# Mutating a minibinder against a Companilactobacillus lipoyl-binding domain-containing protein

Target sequence: MAIDKYLWVEKGDDTTRIGLTAAGQEALGKVKFIDLPVVGREIKVGDSTGEVEAQKAVIEFESPVSGTIVKVNDKLTDNPELLNGSEKDAWLFEVNN

Starting binder, 63 residues: SNAELIEIERELRALFRRARGILNERLRELYKEVKELLSEGDYERARRVLEEFRRAIEEAERQ

The two are predicted to dock like this:
Amino acid sequence: MAIDKYLWVEKGDDTTRIGLTAAGQEALGKVKFIDLPVVGREIKVGDSTGEVEAQKAVIEFESPVSGTIVKVNDKLTDNPELLNGSEKDAWLFEVNN
Amino acid sequence: SNAELIEIERELRALFRRARGILNERLRELYKEVKELLSEGDYERARRVLEEFRRAIEEAERQ
């Protein structure tokens, strides 16, 4: 899966947030489970940061940014269906700037 | 170290893929525990729980 088509990047002052676009949500269908990156991991553009199991696909997602993971969307572990809701709720992780 | 974190995370992801279709409450709890220990930097415990996760998957596959 080409990550630029399916991921959004929201740059803030201190952190940058990564999430699923509407196109990414549609491509996956109903999400069953997601593997999120571990907080504290240093990543580079293109690194594999996790995997999502969904109705239409099982996709390993790559990071569109470099940095250190400082936060993940912890709600997704028990509530993966949030990835099928609004784009705002469909965020995955944050890196420091 | 970041290298050790990445190594354990890769092993966990490989086991997670192997567990598709057989995930149960115990397997999800072990997965969460490995993630939590990695985030705390406790790689020694993370490896022990990772091995427990592997064995639990093997048991589930035989049933």
């Amino acid at each position: 899966m080409a990550i630029d088509k399916y991921l959004w990047v929201e740059k803030g002052d201190d952190t940058t947030r990564i999430g699923l676009t509407a196109a990414g949500q549609e491509a996956l269908g109903k999400v069953k489970f997601i593997d999120l990156p571990v907080v504290g991991r240093e990543i580079k553009v293109g690194d594999s940061t996790g995997e999502v199991e969904a109705q239409k696909a099982v996709i390993e997602f790559e990071s569109p940014v470099s940095g250190t993971i400082v936060k993940v969307n912890d709600k997704l572990t028990d509530n993966p269906e949030l990835l099928n809701g609004s784009e705002k709720d469909a965020w995955l992780f944050e890196v420091n700037n | 170290s970041n290298a050790e974190l990445i190594e354990i995370e890769r092993e966990l992801r490989a086991l997670f893929r192997r567990a598709r279709g057989i995930l149960n409450e115990r397997l999800r709890e072990l997965y969460k525990e490995v993630k939590e220990l990695l985030s705390e930097g406790d790689y020694e415990r993370a490896r022990r729980v990772l091995e427990e996760f592997r064995r639990a998957i093997e048991e589930a596959e035989r049933q």

The site ran along the target's strands and loops from Phe33 to Glu42, and took in strand residues Glu51 and Glu53 and helical residues Thr77 and Asp78. It mixed acidic side chains with hydrophobic ones, and the binder faced it with helices 1 and 2.

All structures and binding effects were computed from modelled interfaces, not measured. Each variant was made from the best design so far, called the template.

## R20N

Next to the template, the R20N variant was predicted to bind about equally well. In helix 1, Arg20 had rested against target Glu53 and Val58, whereas the shorter Asn20 only grazed Glu53. That packing seemed to contribute little, and the template stayed unchanged.

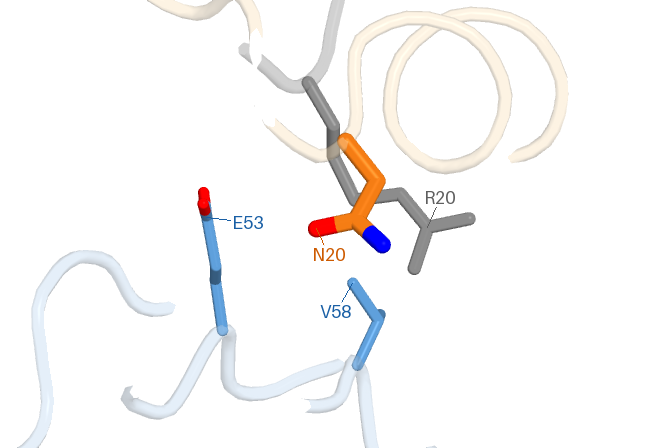
R20N near target Glu53 and Val58, with the old side chain gray, the new one orange and target residues blue. Dashes in these pictures mark polar contacts in a single prediction; the text goes by what most predictions agree on, which may be fewer bonds.

## E9D and S39W

The binder was changed by E9D and S39W, and predicted binding suffered. Glu9, in helix 1, had packed against target Val38, hydrogen-bonded to its backbone and formed a salt bridge with target Arg41. Ser39, in helix 2, had brushed target Val38 and Val39.

The variant could not be placed reliably and was dropped. Aspartate may have been too short, or tryptophan too bulky, but neither was tested alone.

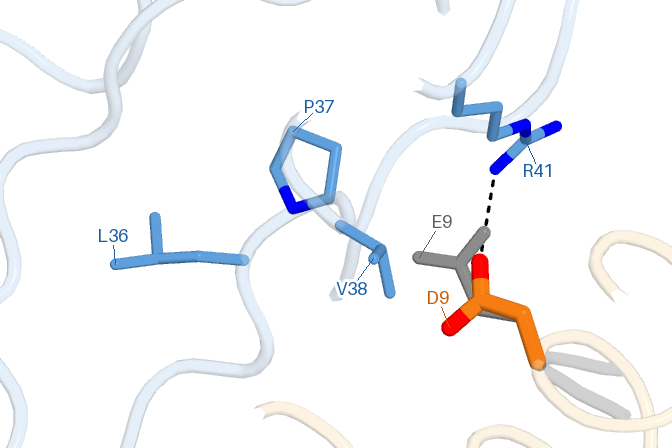
E9D with target Leu36, Pro37, Val38 and Arg41.

## N2H

With N2H, modelled binding stayed about where it was. At the start of helix 1, His2 preserved asparagine's packing on target Glu42 and the hydrogen bond to its backbone, and also leaned on target Arg41. The added contact brought no clear benefit, and the mutation was set aside.

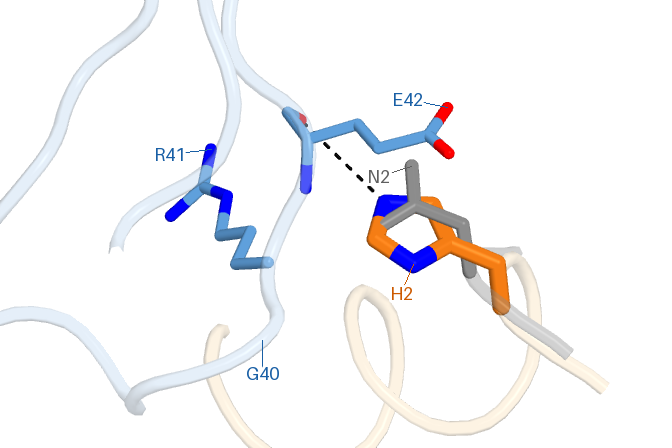
N2H with target Gly40, Arg41 and Glu42.

## I6V and R13Q

Modelling suggested that, upon I6V and R13Q in helix 1, the binder roughly retained its affinity. Val6 scarcely reached target Arg41, where isoleucine had packed. Gln13 gave up a salt bridge to target Asp35, but also removed a positive charge near that same Arg41.

Elsewhere, binder Asn2 and Arg28 gained hydrogen bonds to the backbones of target Gly40 and Thr77, respectively. Losses and gains may have cancelled, and the pair was not kept.

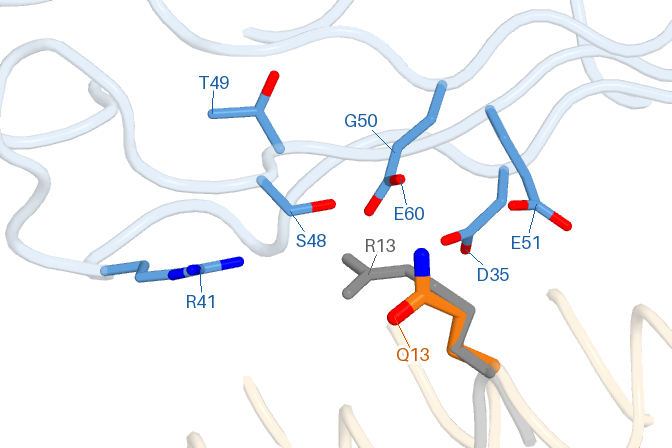
R13Q with target residues including Asp35, Arg41 and Glu51.

## L38K

L38K left the binder's predicted hold looser than the template's. Leu38, in helix 2, had lain against target Val38, and the lysine variant had no dependable docking arrangement. A charged side chain probably suited this hydrophobic contact poorly, so leucine stayed.

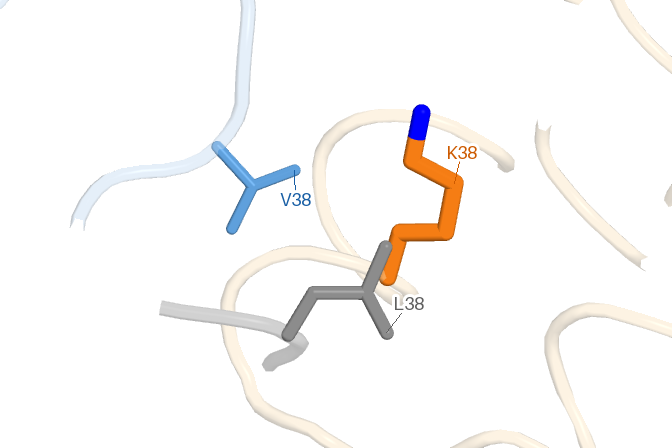
L38K beside target Val38.

## F16W

F16W made predicted binding stronger. In helix 1, Trp16 kept phenylalanine's packing on target Phe33 and Asp35, extended to Thr77 and hydrogen-bonded to the backbone of target Ile34. The indole ring offers more surface and an NH donor that phenylalanine lacks, which plausibly explained the gain.

Binder Leu5 also gained contact with target Gly40, while binder Lys35 lost its salt bridge to target Asp35. This variant became the template.

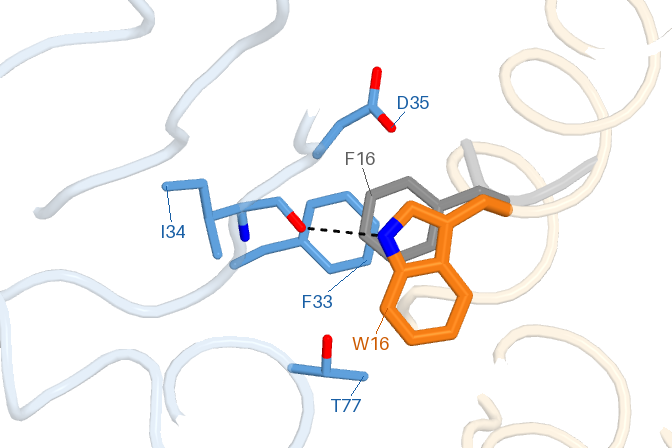
F16W with target Phe33, Ile34, Asp35 and Thr77, the old binder overlaid on the new pose.

## R17L

Compared with the new template, R17L was expected to bind about as well. Leu17, in helix 1, lost arginine's salt bridge to target Glu51 but still packed there and added contact with target Phe33. Hydrophobic contact apparently compensated for the charge pair. Arg17 was retained.

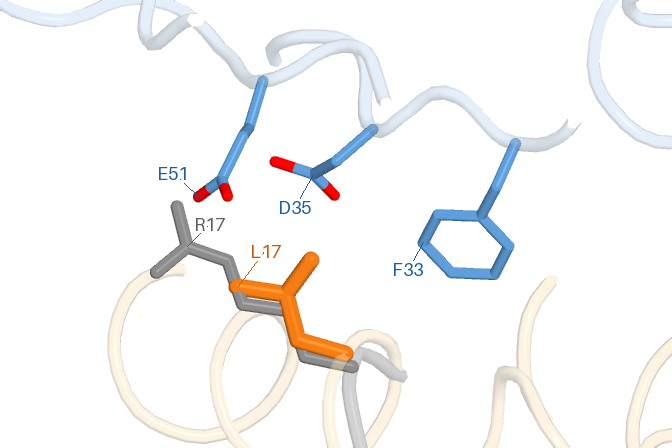
R17L with target Phe33, Asp35 and Glu51.

## K32Y

The K32Y mutation was followed by a decline in computed binding. Both side chains packed from helix 2 against target Thr77, but tyrosine replaced the salt bridge to target Asp78 with a hydrogen bond. This suggested that the positive charge mattered, although contacts also shifted elsewhere. Lys32 stayed.

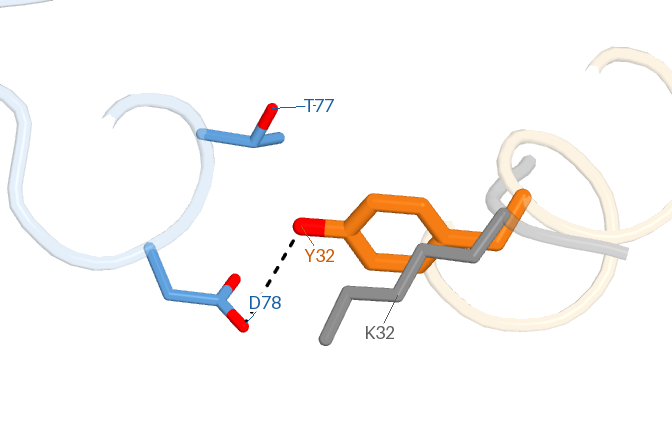
K32Y with target Thr77 and Asp78.

## L38K on the Trp16 template

When it came to L38K on this template, predicted binding got far worse. Leucine's contact with target Val38 again gave way to a complex that could not be modelled with confidence. The repeat strengthened the case for a hydrophobic side chain here, and the variant was discarded.

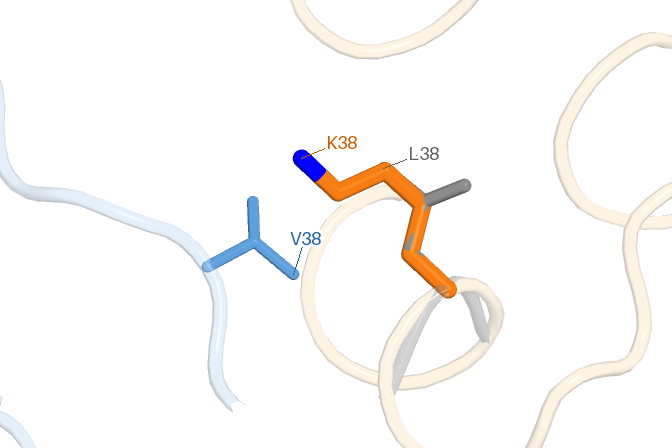
L38K beside target Val38, the variant overlaid on the earlier design's pose.

## Y43F

Modelling indicated that the binder kept about the same affinity after Y43F. Neither ring made lasting contact with the target from helix 3, consistent with the hydroxyl being dispensable. The template was unchanged.

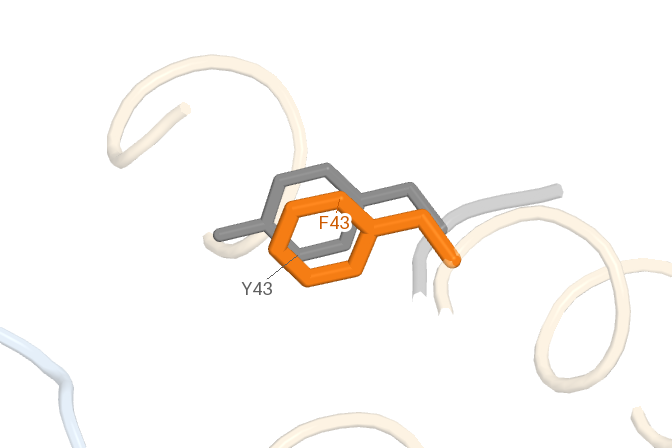
Y43F, with no target residue close enough to draw.

## R13Y

R13Y loosened the binder's modelled grip. Tyr13 still packed on target Asp35, and it touched and hydrogen-bonded to target Glu51, but arginine's salt bridge was gone. Binder Lys35 regained its bridge to target Asp35, while binder Leu5 and Arg17 lost packing on target Gly40 and Glu51, respectively.

Glutamine had been tolerated here alongside I6V, so the ring's bulk may have mattered more than the lost charge. Arg13 was kept.

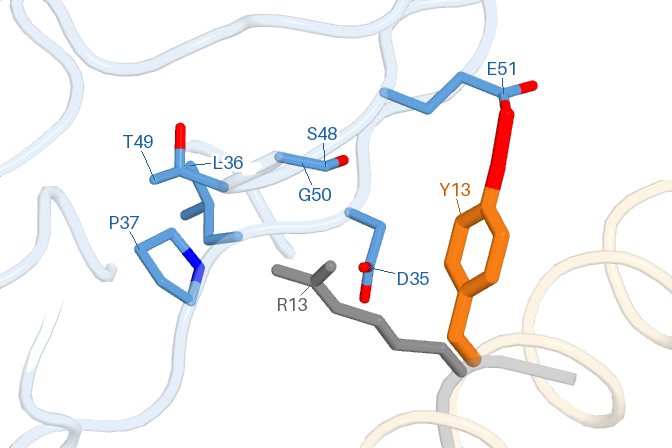
R13Y with target residues including Asp35, Leu36 and Glu51.

## N2H on the Trp16 template

This time, N2H strengthened predicted binding. Asn2 had hydrogen-bonded to the backbone of target Glu42, whereas His2 packed against that residue. Binder Lys35 also gained a salt bridge to target Asp74.

The same mutation had been neutral before F16W, so its value seemed to depend on how the rest of the binder sat. His2 was carried forward.

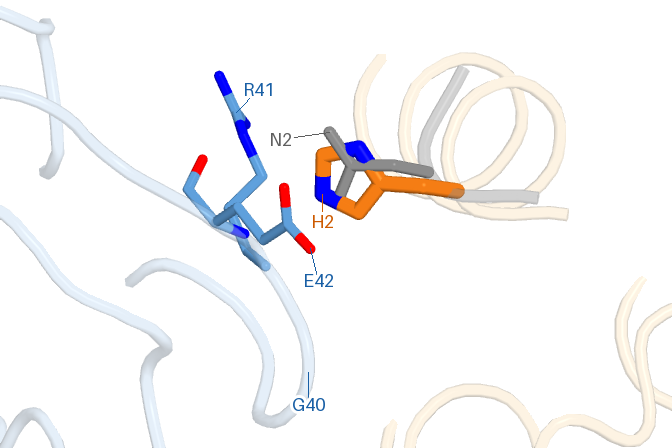
N2H on the Trp16 template, with target Gly40, Arg41 and Glu42.

## G21E

Against the updated template, the G21E variant was predicted to bind worse. Neither residue at this loop position engaged the target steadily. Binder Lys35 traded its bridge to target Asp74 for hydrogen bonds to the target backbone at Leu36 and Pro37, and binder Arg28 paired with target Asp78.

These contacts did not readily explain the decline. The loop may have needed glycine's flexibility, or added negative charge may have clashed with the acidic site. Gly21 stayed.

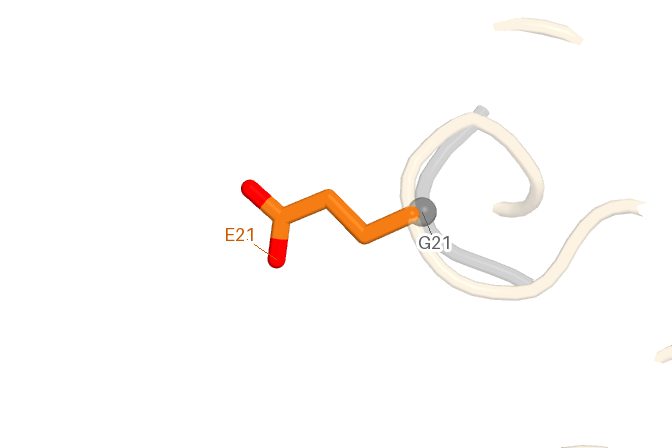
G21E, with no target residue near enough to show.

## R28K

The binder received R28K, and predicted binding improved. Arg28, in helix 2, had packed against target Asp78, while Lys28 only skimmed target Thr77 and Asp78. Binder Glu25 also came near the like-charged Asp78. The contacts offered no clear reason for the gain, but this variant became the template.

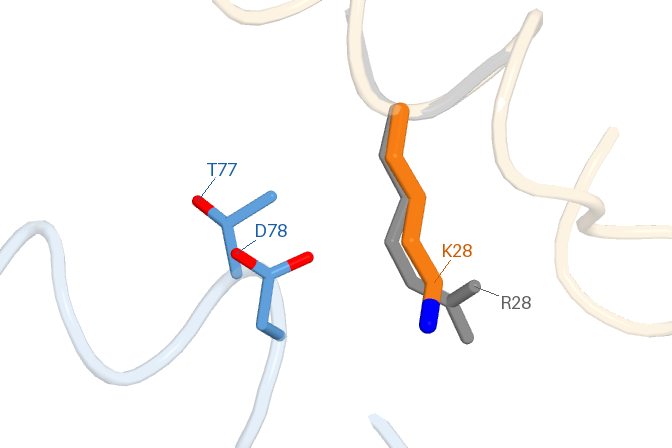
R28K with target Thr77 and Asp78.

## H2N

With the reversion H2N, computed binding got worse. Asn2 hydrogen-bonded to target Glu42 in place of histidine's packing, and binder Arg13 lost a hydrogen bond to the backbone of target Leu36. The ring may have helped seat helix 1, and His2 was retained.

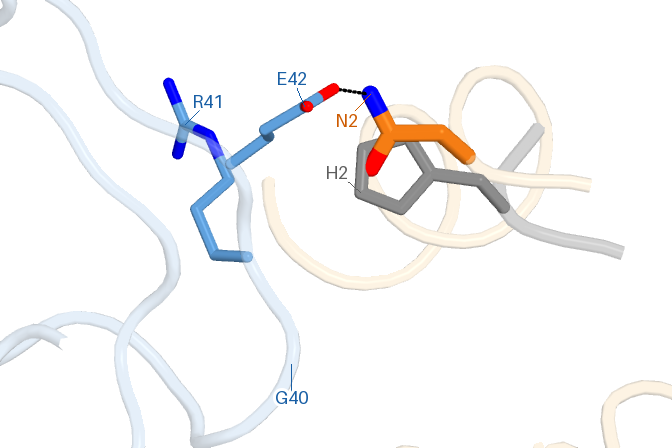
H2N with target Gly40, Arg41 and Glu42.

## I6V and E40Q

Modelling suggested that, upon I6V and E40Q, the binder gained affinity. Position 6 made only glancing contact with target Arg41 before and after, and position 40, in helix 2, had no persistent target partner. Binder Arg17 gained packing on target Phe33.

Removing a negative charge might have suited the acidic target, but neither mutation was isolated. Both were kept.

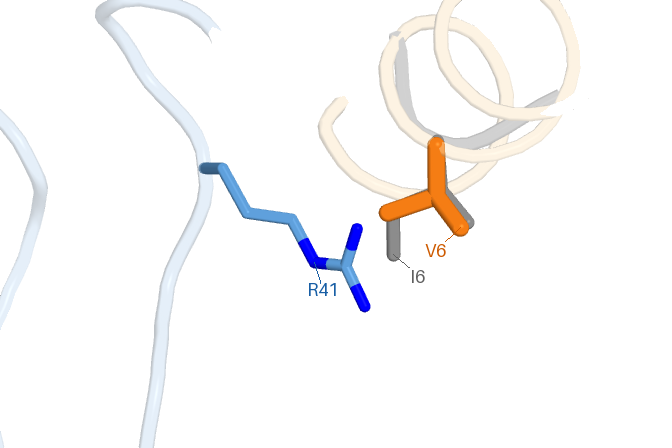
I6V beside target Arg41.

## The final design

The best design combined N2H, I6V, F16W, R28K and E40Q. It was predicted to bind far better than the start, with a confidently modelled interface.

Final sequence: SHAELVEIERELRALWRRARGILNERLKELYKEVKELLSQGDYERARRVLEEFRRAIEEAERQ

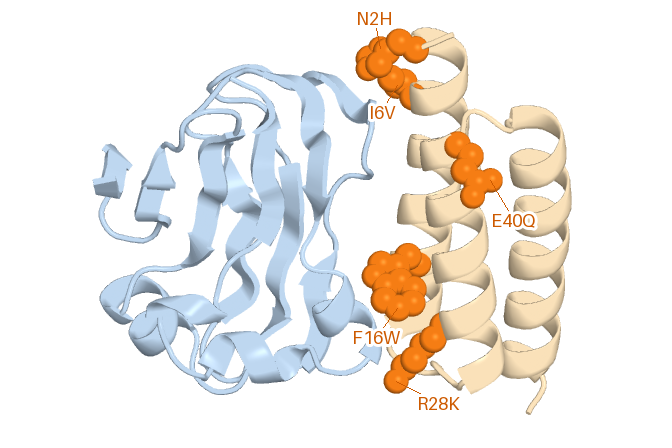
The final complex, with the target pale blue, the binder pale orange and side chains that differ from the start as orange spheres.

## What this target wants from a binder

In helix 1, the predictions favored tryptophan at position 16, spanning target Phe33, Asp35 and Thr77 and bonding to the Ile34 backbone. With it in place, they preferred histidine at position 2, against target Glu42. In helix 2, they favored hydrophobic Leu38 against target Val38 and positive Lys32 opposite target Asp78.

In the final model, binder Arg13, Arg17, Arg20 and Lys35 also paired with target acids, and binder Glu9 with target Arg41, although each of those binder arginines had been replaceable in an earlier variant. Lys28 and the Val6 and Gln40 combination were favored for less evident reasons.

The predictions argued against lysine at binder position 38, tyrosine at 13 or 32, glutamate in place of Gly21, and E9D combined with S39W.